# Interface edits in a nanobody designed against Deinococcus acyl-CoA-binding protein

A phenylalanine on a helix of the Deinococcus acyl-CoA-binding protein was the landmark of this site, surrounded by side chains from CDR1 and CDR2 of the starting nanobody. The site also included a methionine-bearing helix, a group of tyrosines and a loop with adjacent lysines. All structures and binding changes were computed predictions, and none was checked by measurement.

Target sequence: MTSDIQAAFVRAQQDAQTLSKKPSNDVMLRLYALYKQGSGGDAGTERPGGFDFVGAAKYDAWDALRGKSTEDAQREYIELVRSLQAGS

Starting nanobody: QVQLQESGGGLVQAGGSLRLSCAASGSLILMLAADWDRQAPGKQRELVATISLKGKTLYADSVKGRFTISRDNAKNTVYLQMNSLKPEDTAVYYCNAGLLDLGLVVRNYWGQGTQVTVSS

This is the structural model for those sequences.
Amino acid sequence: MTSDIQAAFVRAQQDAQTLSKKPSNDVMLRLYALYKQGSGGDAGTERPGGFDFVGAAKYDAWDALRGKSTEDAQREYIELVRSLQAGS
Amino acid sequence: QVQLQESGGGLVQAGGSLRLSCAASGSLILMLAADWDRQAPGKQRELVATISLKGKTLYADSVKGRFTISRDNAKNTVYLQMNSLKPEDTAVYYCNAGLLDLGLVVRNYWGQGTQVTVSS
Repeated sequence: MTSDIQAAFVRAQQDAQTLSKKPSNDVMLRLYALYKQGSGGDAGTERPGGFDFVGAAKYDAWDALRGKSTEDAQREYIELVRSLQAGS
Repeated sequence: QVQLQESGGGLVQAGGSLRLSCAASGSLILMLAADWDRQAPGKQRELVATISLKGKTLYADSVKGRFTISRDNAKNTVYLQMNSLKPEDTAVYYCNAGLLDLGLVVRNYWGQGTQVTVSS
């Protein structure tokens, strides 16, 4: 894992907060998922159950990226933020 | 700042209907899930209904078949349609929602509540 990609990943997180228009719901979830995967790798094996719909939504978005390397997730996160900046 | 605001409460006769609304103020947020809770005087707050991002719903047994939770994702608003109201439904109704922002933090927010009073 190179420090250049990690620095760009952190900067992209800051840049996302400067967007002027809300991304679509799917893009919002993908940003979250790529952030979690790029920060900590695969989701754990236990999905929240019962009435924890917030936890389940977070887990399901993250778990969909299972197997993606942290570096690939960081690169995809950076690219997604940059595309949103260009389109806004 | 992000806030949840309930509306639609009031006084209604038993057997009547009310529709509560809960709107999230602020831009650039996604409502992941939302709940309606209620609290009658002297009682503990109880879950009434919950709705997931994809529209899955769960209800307390005491309201099944009478209440319907729904959401409008474009407006970041959740609704509670309350039919066949009973005096036992009298309570302050609270909206609670998990909101995702572009800081990628999910936080739960509560509204201030709206009074529902059902007269016999």

Residues were numbered sequentially along each chain, without an antibody numbering scheme. Each candidate was made from, and compared with, the best design so far, called the reference.

## The CDR3 edge and the hydrophobic face

The first candidate combined G103A and V105T in CDR3. Binder G103 had only grazed target Q17, and V105 had no persistent partner. The pair left the predicted hold on the target tighter and was carried forward. A103 rested against Q17, while T105 still made no lasting contact. The added methyl group may have helped, but the gain could not be assigned to either edit alone.

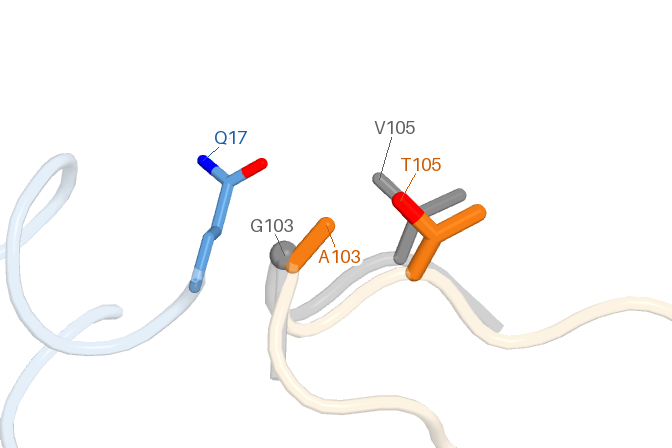
G103A and V105T are shown with target Q17, with old side chains gray, new ones orange and target residues blue. Only one of the repeated predictions is pictured each time, with dashes for its possible hydrogen bonds; the text counts only contacts that most of the models share.

S52V changed a CDR2 serine that lay against target F53. The binder ended up binding worse in the prediction, and serine stayed. V52 still met F53, and binder L53 reached target N25, but binder K56 lost F53 and binder L32 lost target A57. The branched side chain may have displaced its neighbours.

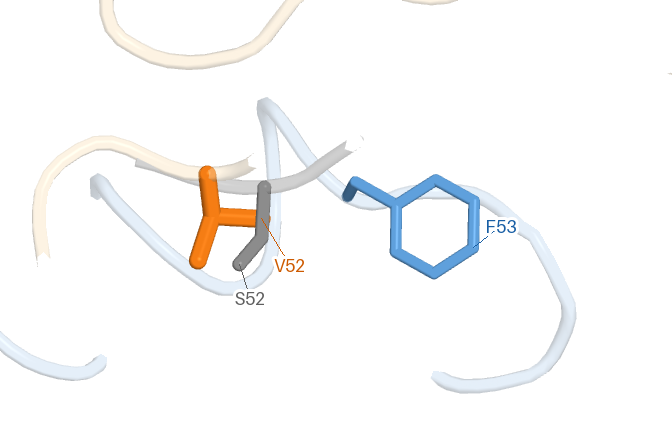
S52V is shown with target F53.

L30F replaced a CDR1 leucine seated on target N25, M28 and L29. The edit was predicted to be strongly detrimental to binding and was dropped. F30 kept the same partners, and binder L53 gained target A57, so the contacts did not explain the loss. A rigid ring may have fitted this helical surface poorly.

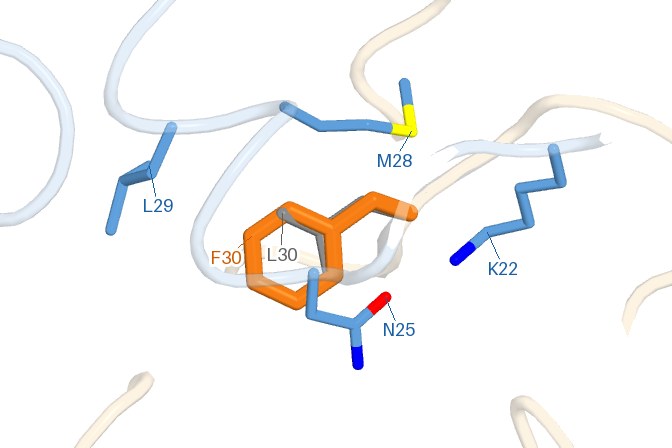
L30F is shown with target K22, N25, M28 and L29.

## The lysine loop, Q17 and the tyrosines

L28M altered the CDR1 residue lying along K21 and K22 of the target loop. It tightened the modelled hold and entered the reference. Binder M28 kept both lysines and also reached target S20, suggesting that a longer, more flexible chain followed the loop more closely.

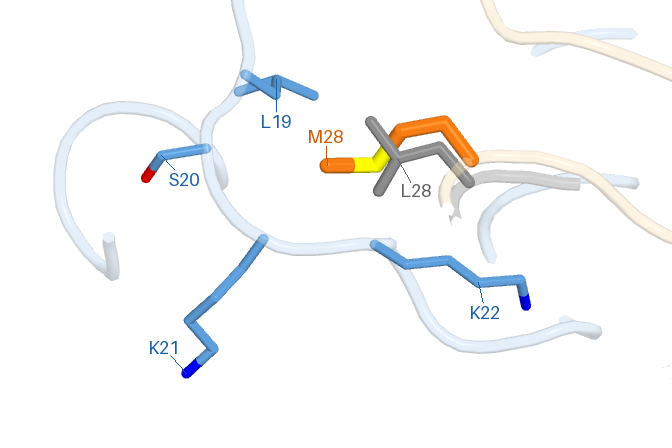
L28M is shown with target L19, S20, K21 and K22.

A103L enlarged the CDR3 alanine beside target Q17. The resulting binder was expected to bind worse, and alanine was retained. L103 touched only Q17, so it probably added hydrophobic bulk next to a polar residue without finding more surface to cover.

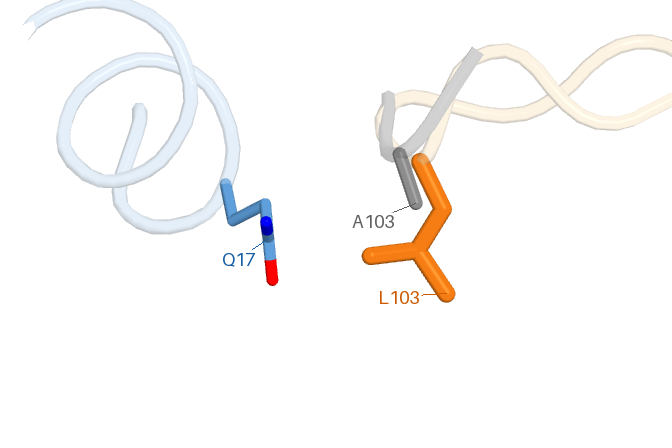
A103L is shown with target Q17.

L104N put an amide in place of a CDR3 leucine that contacted target L31, Y32, Y35 and Y77. The edit was predicted to benefit binding and was kept. N104 gave up L31, stayed against Y32 and Y35, and formed a hydrogen bond to Y77. Tyrosines offer hydroxyl groups as well as rings, which may explain why a polar residue of similar size suited the site.

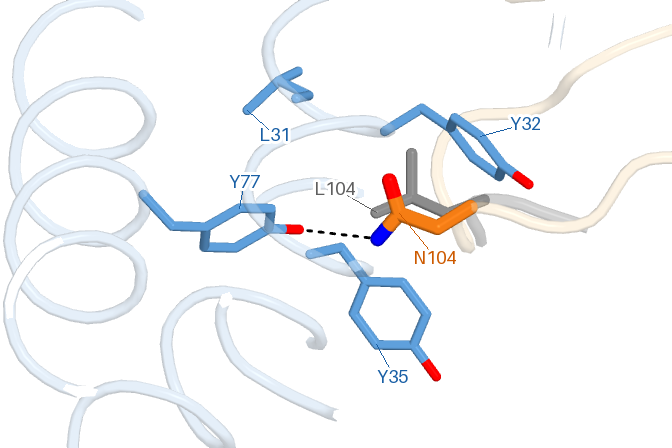
L104N is shown with target L31, Y32, Y35 and Y77.

A103G removed the binder methyl group that rested on target Q17. The computed hold remained about as it was, and the reference kept alanine. G103 scarcely reached Q17, implying that this contact mattered little here and casting doubt on alanine as the source of the first candidate's gain.

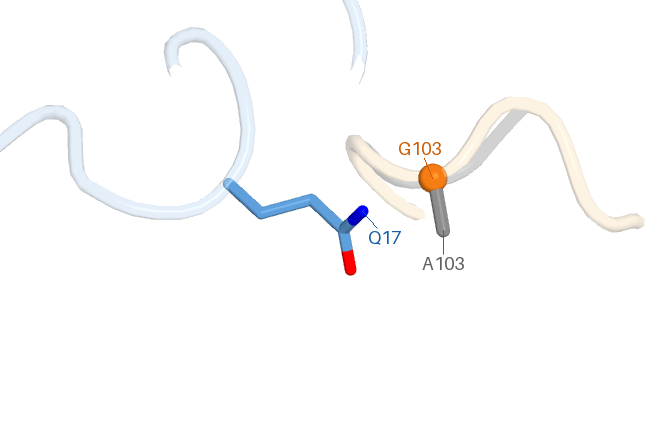
A103G is shown with target Q17.

## The F53 helix and the margins of the site

L32Q and L58F were made together, at a CDR1 leucine touching target A57 and a CDR2 leucine touching target F53. This candidate came out binding far worse in the prediction and was discarded. It could not be placed reliably on the target, so its new contacts were unknown. Polarity beside A57 or crowding at F53 could have been responsible.

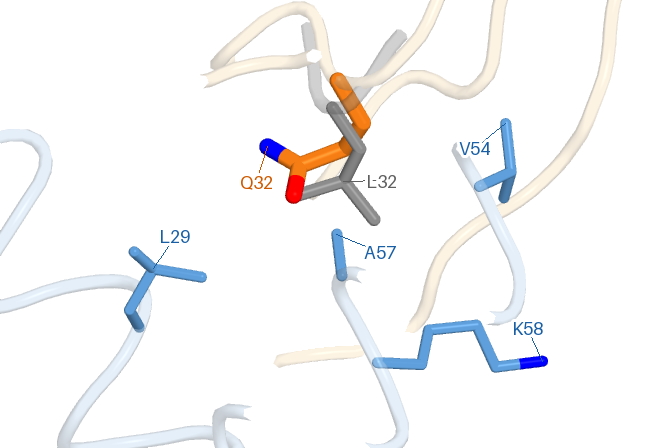
L32Q is shown with target L29, V54, A57 and K58, with the variant laid onto the earlier design's pose.

A103N introduced an amide where the binder's alanine met target Q17. It was predicted to be neutral for binding and was not adopted. N103 both lay against Q17 and hydrogen-bonded to it. The new bond may merely have replaced those that both amides would otherwise make with water.

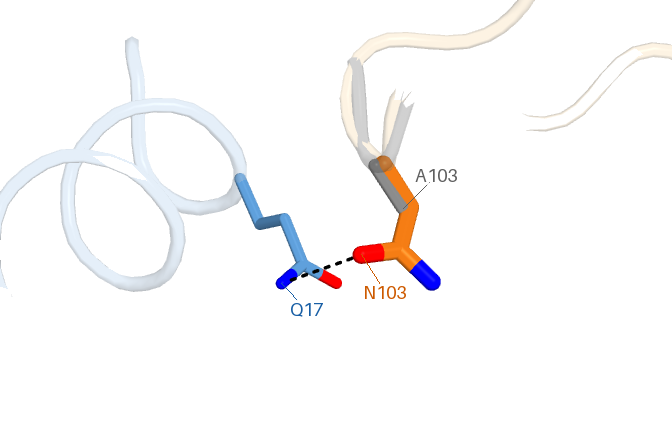
A103N is shown with target Q17.

M28L and I29V changed adjacent CDR1 residues. Binder M28 had covered target S20, K21 and K22, whereas I29 had only brushed target K22 and M28. The pair left the predicted hold essentially unchanged, and the reference stood. L28 lost S20, V29 remained marginal, and binder L102 gained target L19. The earlier advantage of methionine therefore seemed to depend on the surrounding sequence.

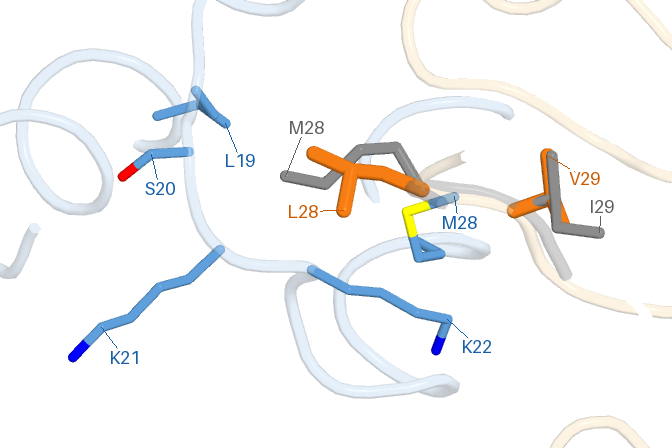
Binder edits M28L and I29V are shown with target L19, S20, K21, K22 and M28.

## The surfaces around target M28, Y32 and F53

G98D and L100F both enlarged CDR3 residues. G98 had been at the limit of contact with target V54, and L100 had bridged target M28 and Y32. The binder ended up with far worse predicted binding, and neither edit was kept. D98 pressed on V54, while F100 retained only Y32. Binder A33 lost target F53 and V54, binder L32 moved from target A57 to V54 and K58, and binder V106 gained V54. A charge against a nonpolar residue, an oversized ring, or both may have shifted the interface.

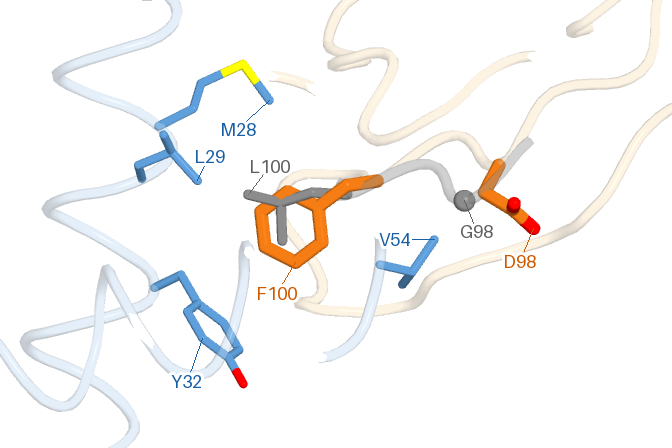
L100F and G98D are shown with target M28, L29, Y32 and V54.

T50F and V106G altered a CDR2 threonine against target F53 and a CDR3 valine against target K58. Together they were predicted to be highly detrimental to binding and were set aside. F50 contacted F53, but binder S52 and K56 no longer did, and G106 made a backbone hydrogen bond to K58 in place of side-chain packing. Crowding around F53 and loss of the valine were both plausible causes.

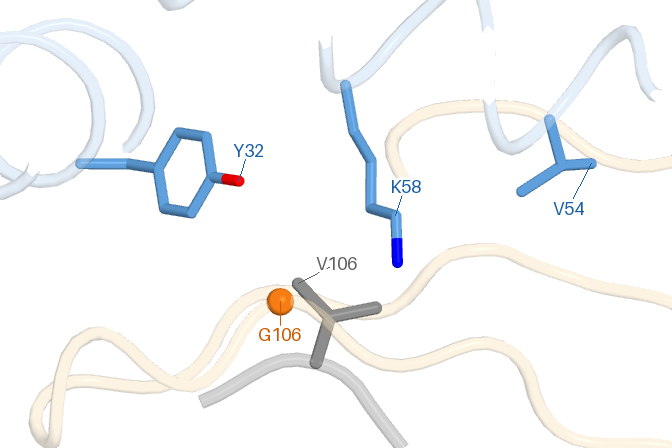
V106G is shown with target Y32, V54 and K58.

S52G and L102Y changed the CDR2 serine beside target F53 and a CDR3 leucine on target P23 and M28. They left the modelled hold much looser and were not retained. G52 hardly met F53. Y102 added target A16 and L19 and a hydrogen bond to the backbone of target K21, but binder N104 lost target Y32. The losses apparently outweighed the additions, although the share of each edit was unresolved.

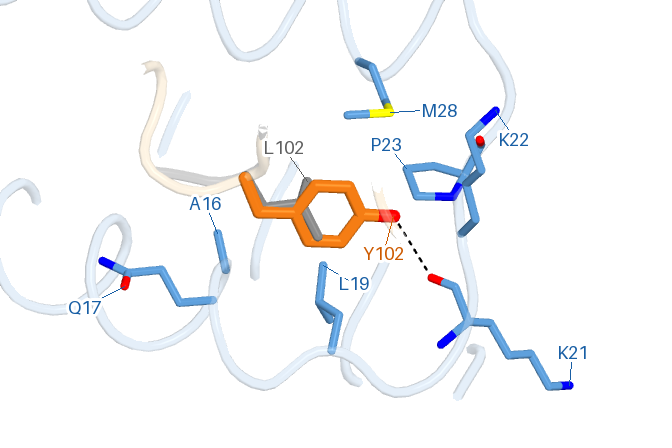
L102Y is shown with target A16, Q17, L19, K21, K22, P23 and M28.

I29V was then made alone, at the CDR1 position that skimmed target K22 and M28. This candidate was expected to bind about as well as the reference, which kept isoleucine. V29 was equally peripheral, consistent with a position that contributed little directly.

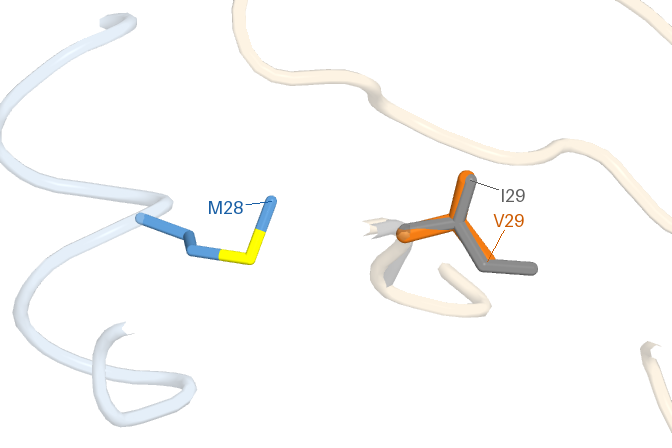
I29V is shown with target M28.

## CDR3 from the tyrosines to P23

L58I and N104M were combined. Binder L58 had touched target F53, while N104 had lain against target Y32 and Y35 and hydrogen-bonded to Y77. The combination was predicted to be neutral for binding and was not carried forward. I58 reached target F51 as well as F53, M104 contacted target L31, Y32, Y35 and Y77 without the hydrogen bond, and binder L102 gained target L19. Broader nonpolar contact at either edited position may have offset the lost bond.

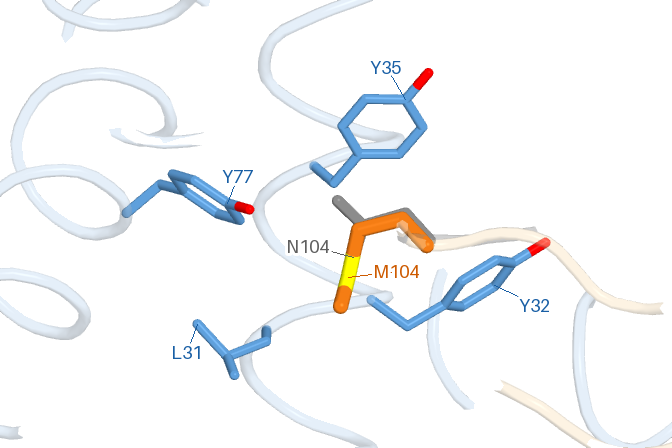
N104M is shown with target L31, Y32, Y35 and Y77.

L100N replaced the CDR3 leucine spanning target M28 and Y32. It loosened the computed hold, so leucine remained. N100 made only glancing contact with either partner, although binder L32 gained target K58. Unlike the same edit at position 104, it formed no hydrogen bond to the target, and the lost packing probably went uncompensated.

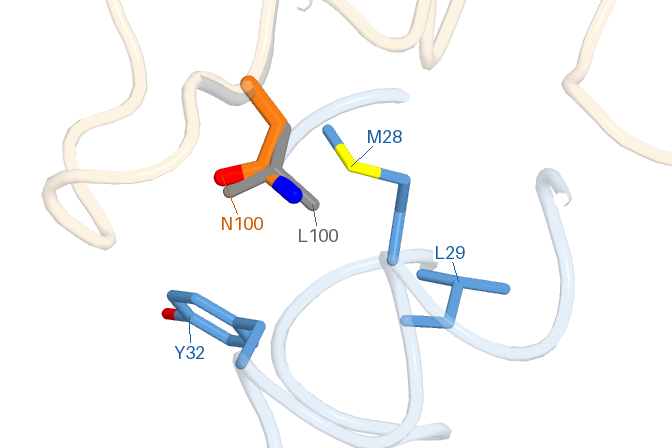
L100N is shown with target M28, L29 and Y32.

L102F placed a ring where the binder's leucine met target P23 and M28. The binder ended up with worse predicted binding, and the edit was dropped. F102 added target A16 and L19, binder M28 exchanged target S20 for L19, and binder N104 lost target Y32. That loss had also accompanied L102Y, suggesting that an aromatic residue here disturbed the seating of CDR3 among the tyrosines.

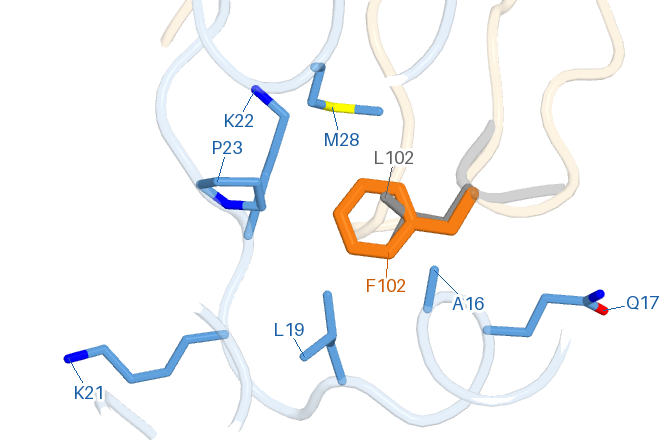
L102F is shown with target A16, Q17, L19, K21, K22, P23 and M28.

## The whole interface

The best design carried L28M, G103A, L104N and V105T. It was predicted to bind far better than the starting nanobody, and its interface was modelled with confidence.

Final nanobody: QVQLQESGGGLVQAGGSLRLSCAASGSMILMLAADWDRQAPGKQRELVATISLKGKTLYADSVKGRFTISRDNAKNTVYLQMNSLKPEDTAVYYCNAGLLDLANTVRNYWGQGTQVTVSS

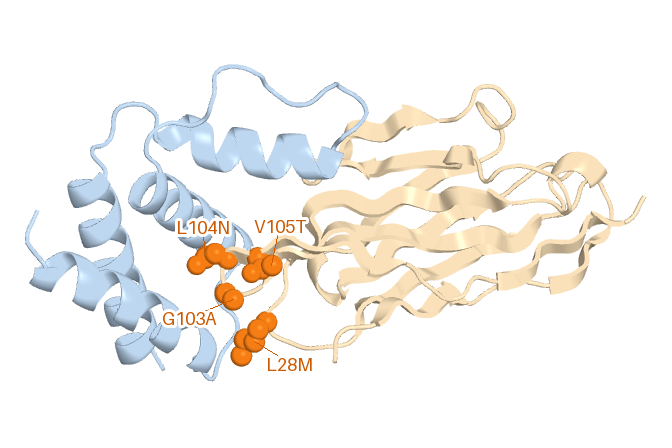
The final complex is shown with the target pale blue, the binder pale orange and side chains that differ from the start as orange spheres.

The predictions favoured a binder that surrounded target F53 with A33, T50, S52, K56 and L58, with L32 on nearby target A57. They preferred leucine at binder positions 30, 100 and 102, around target M28. Among the target's tyrosines, position 104 did better with a hydrogen-bonding asparagine than with leucine, although methionine was comparable when paired with L58I. At the margins, binder V106 lay on target K58, methionine at 28 suited the lysine loop without being indispensable, and position 103 accepted glycine, alanine or asparagine but disfavoured leucine.

The predictions argued against valine at binder position 52, asparagine at 100 and phenylalanine at 30 or 102. Every candidate that introduced an aromatic ring had poorer predicted binding, though most also carried another edit. Overall, they favoured moderately sized side chains that preserved the packing around target M28, Y32 and F53 over larger ones that reached more of the target.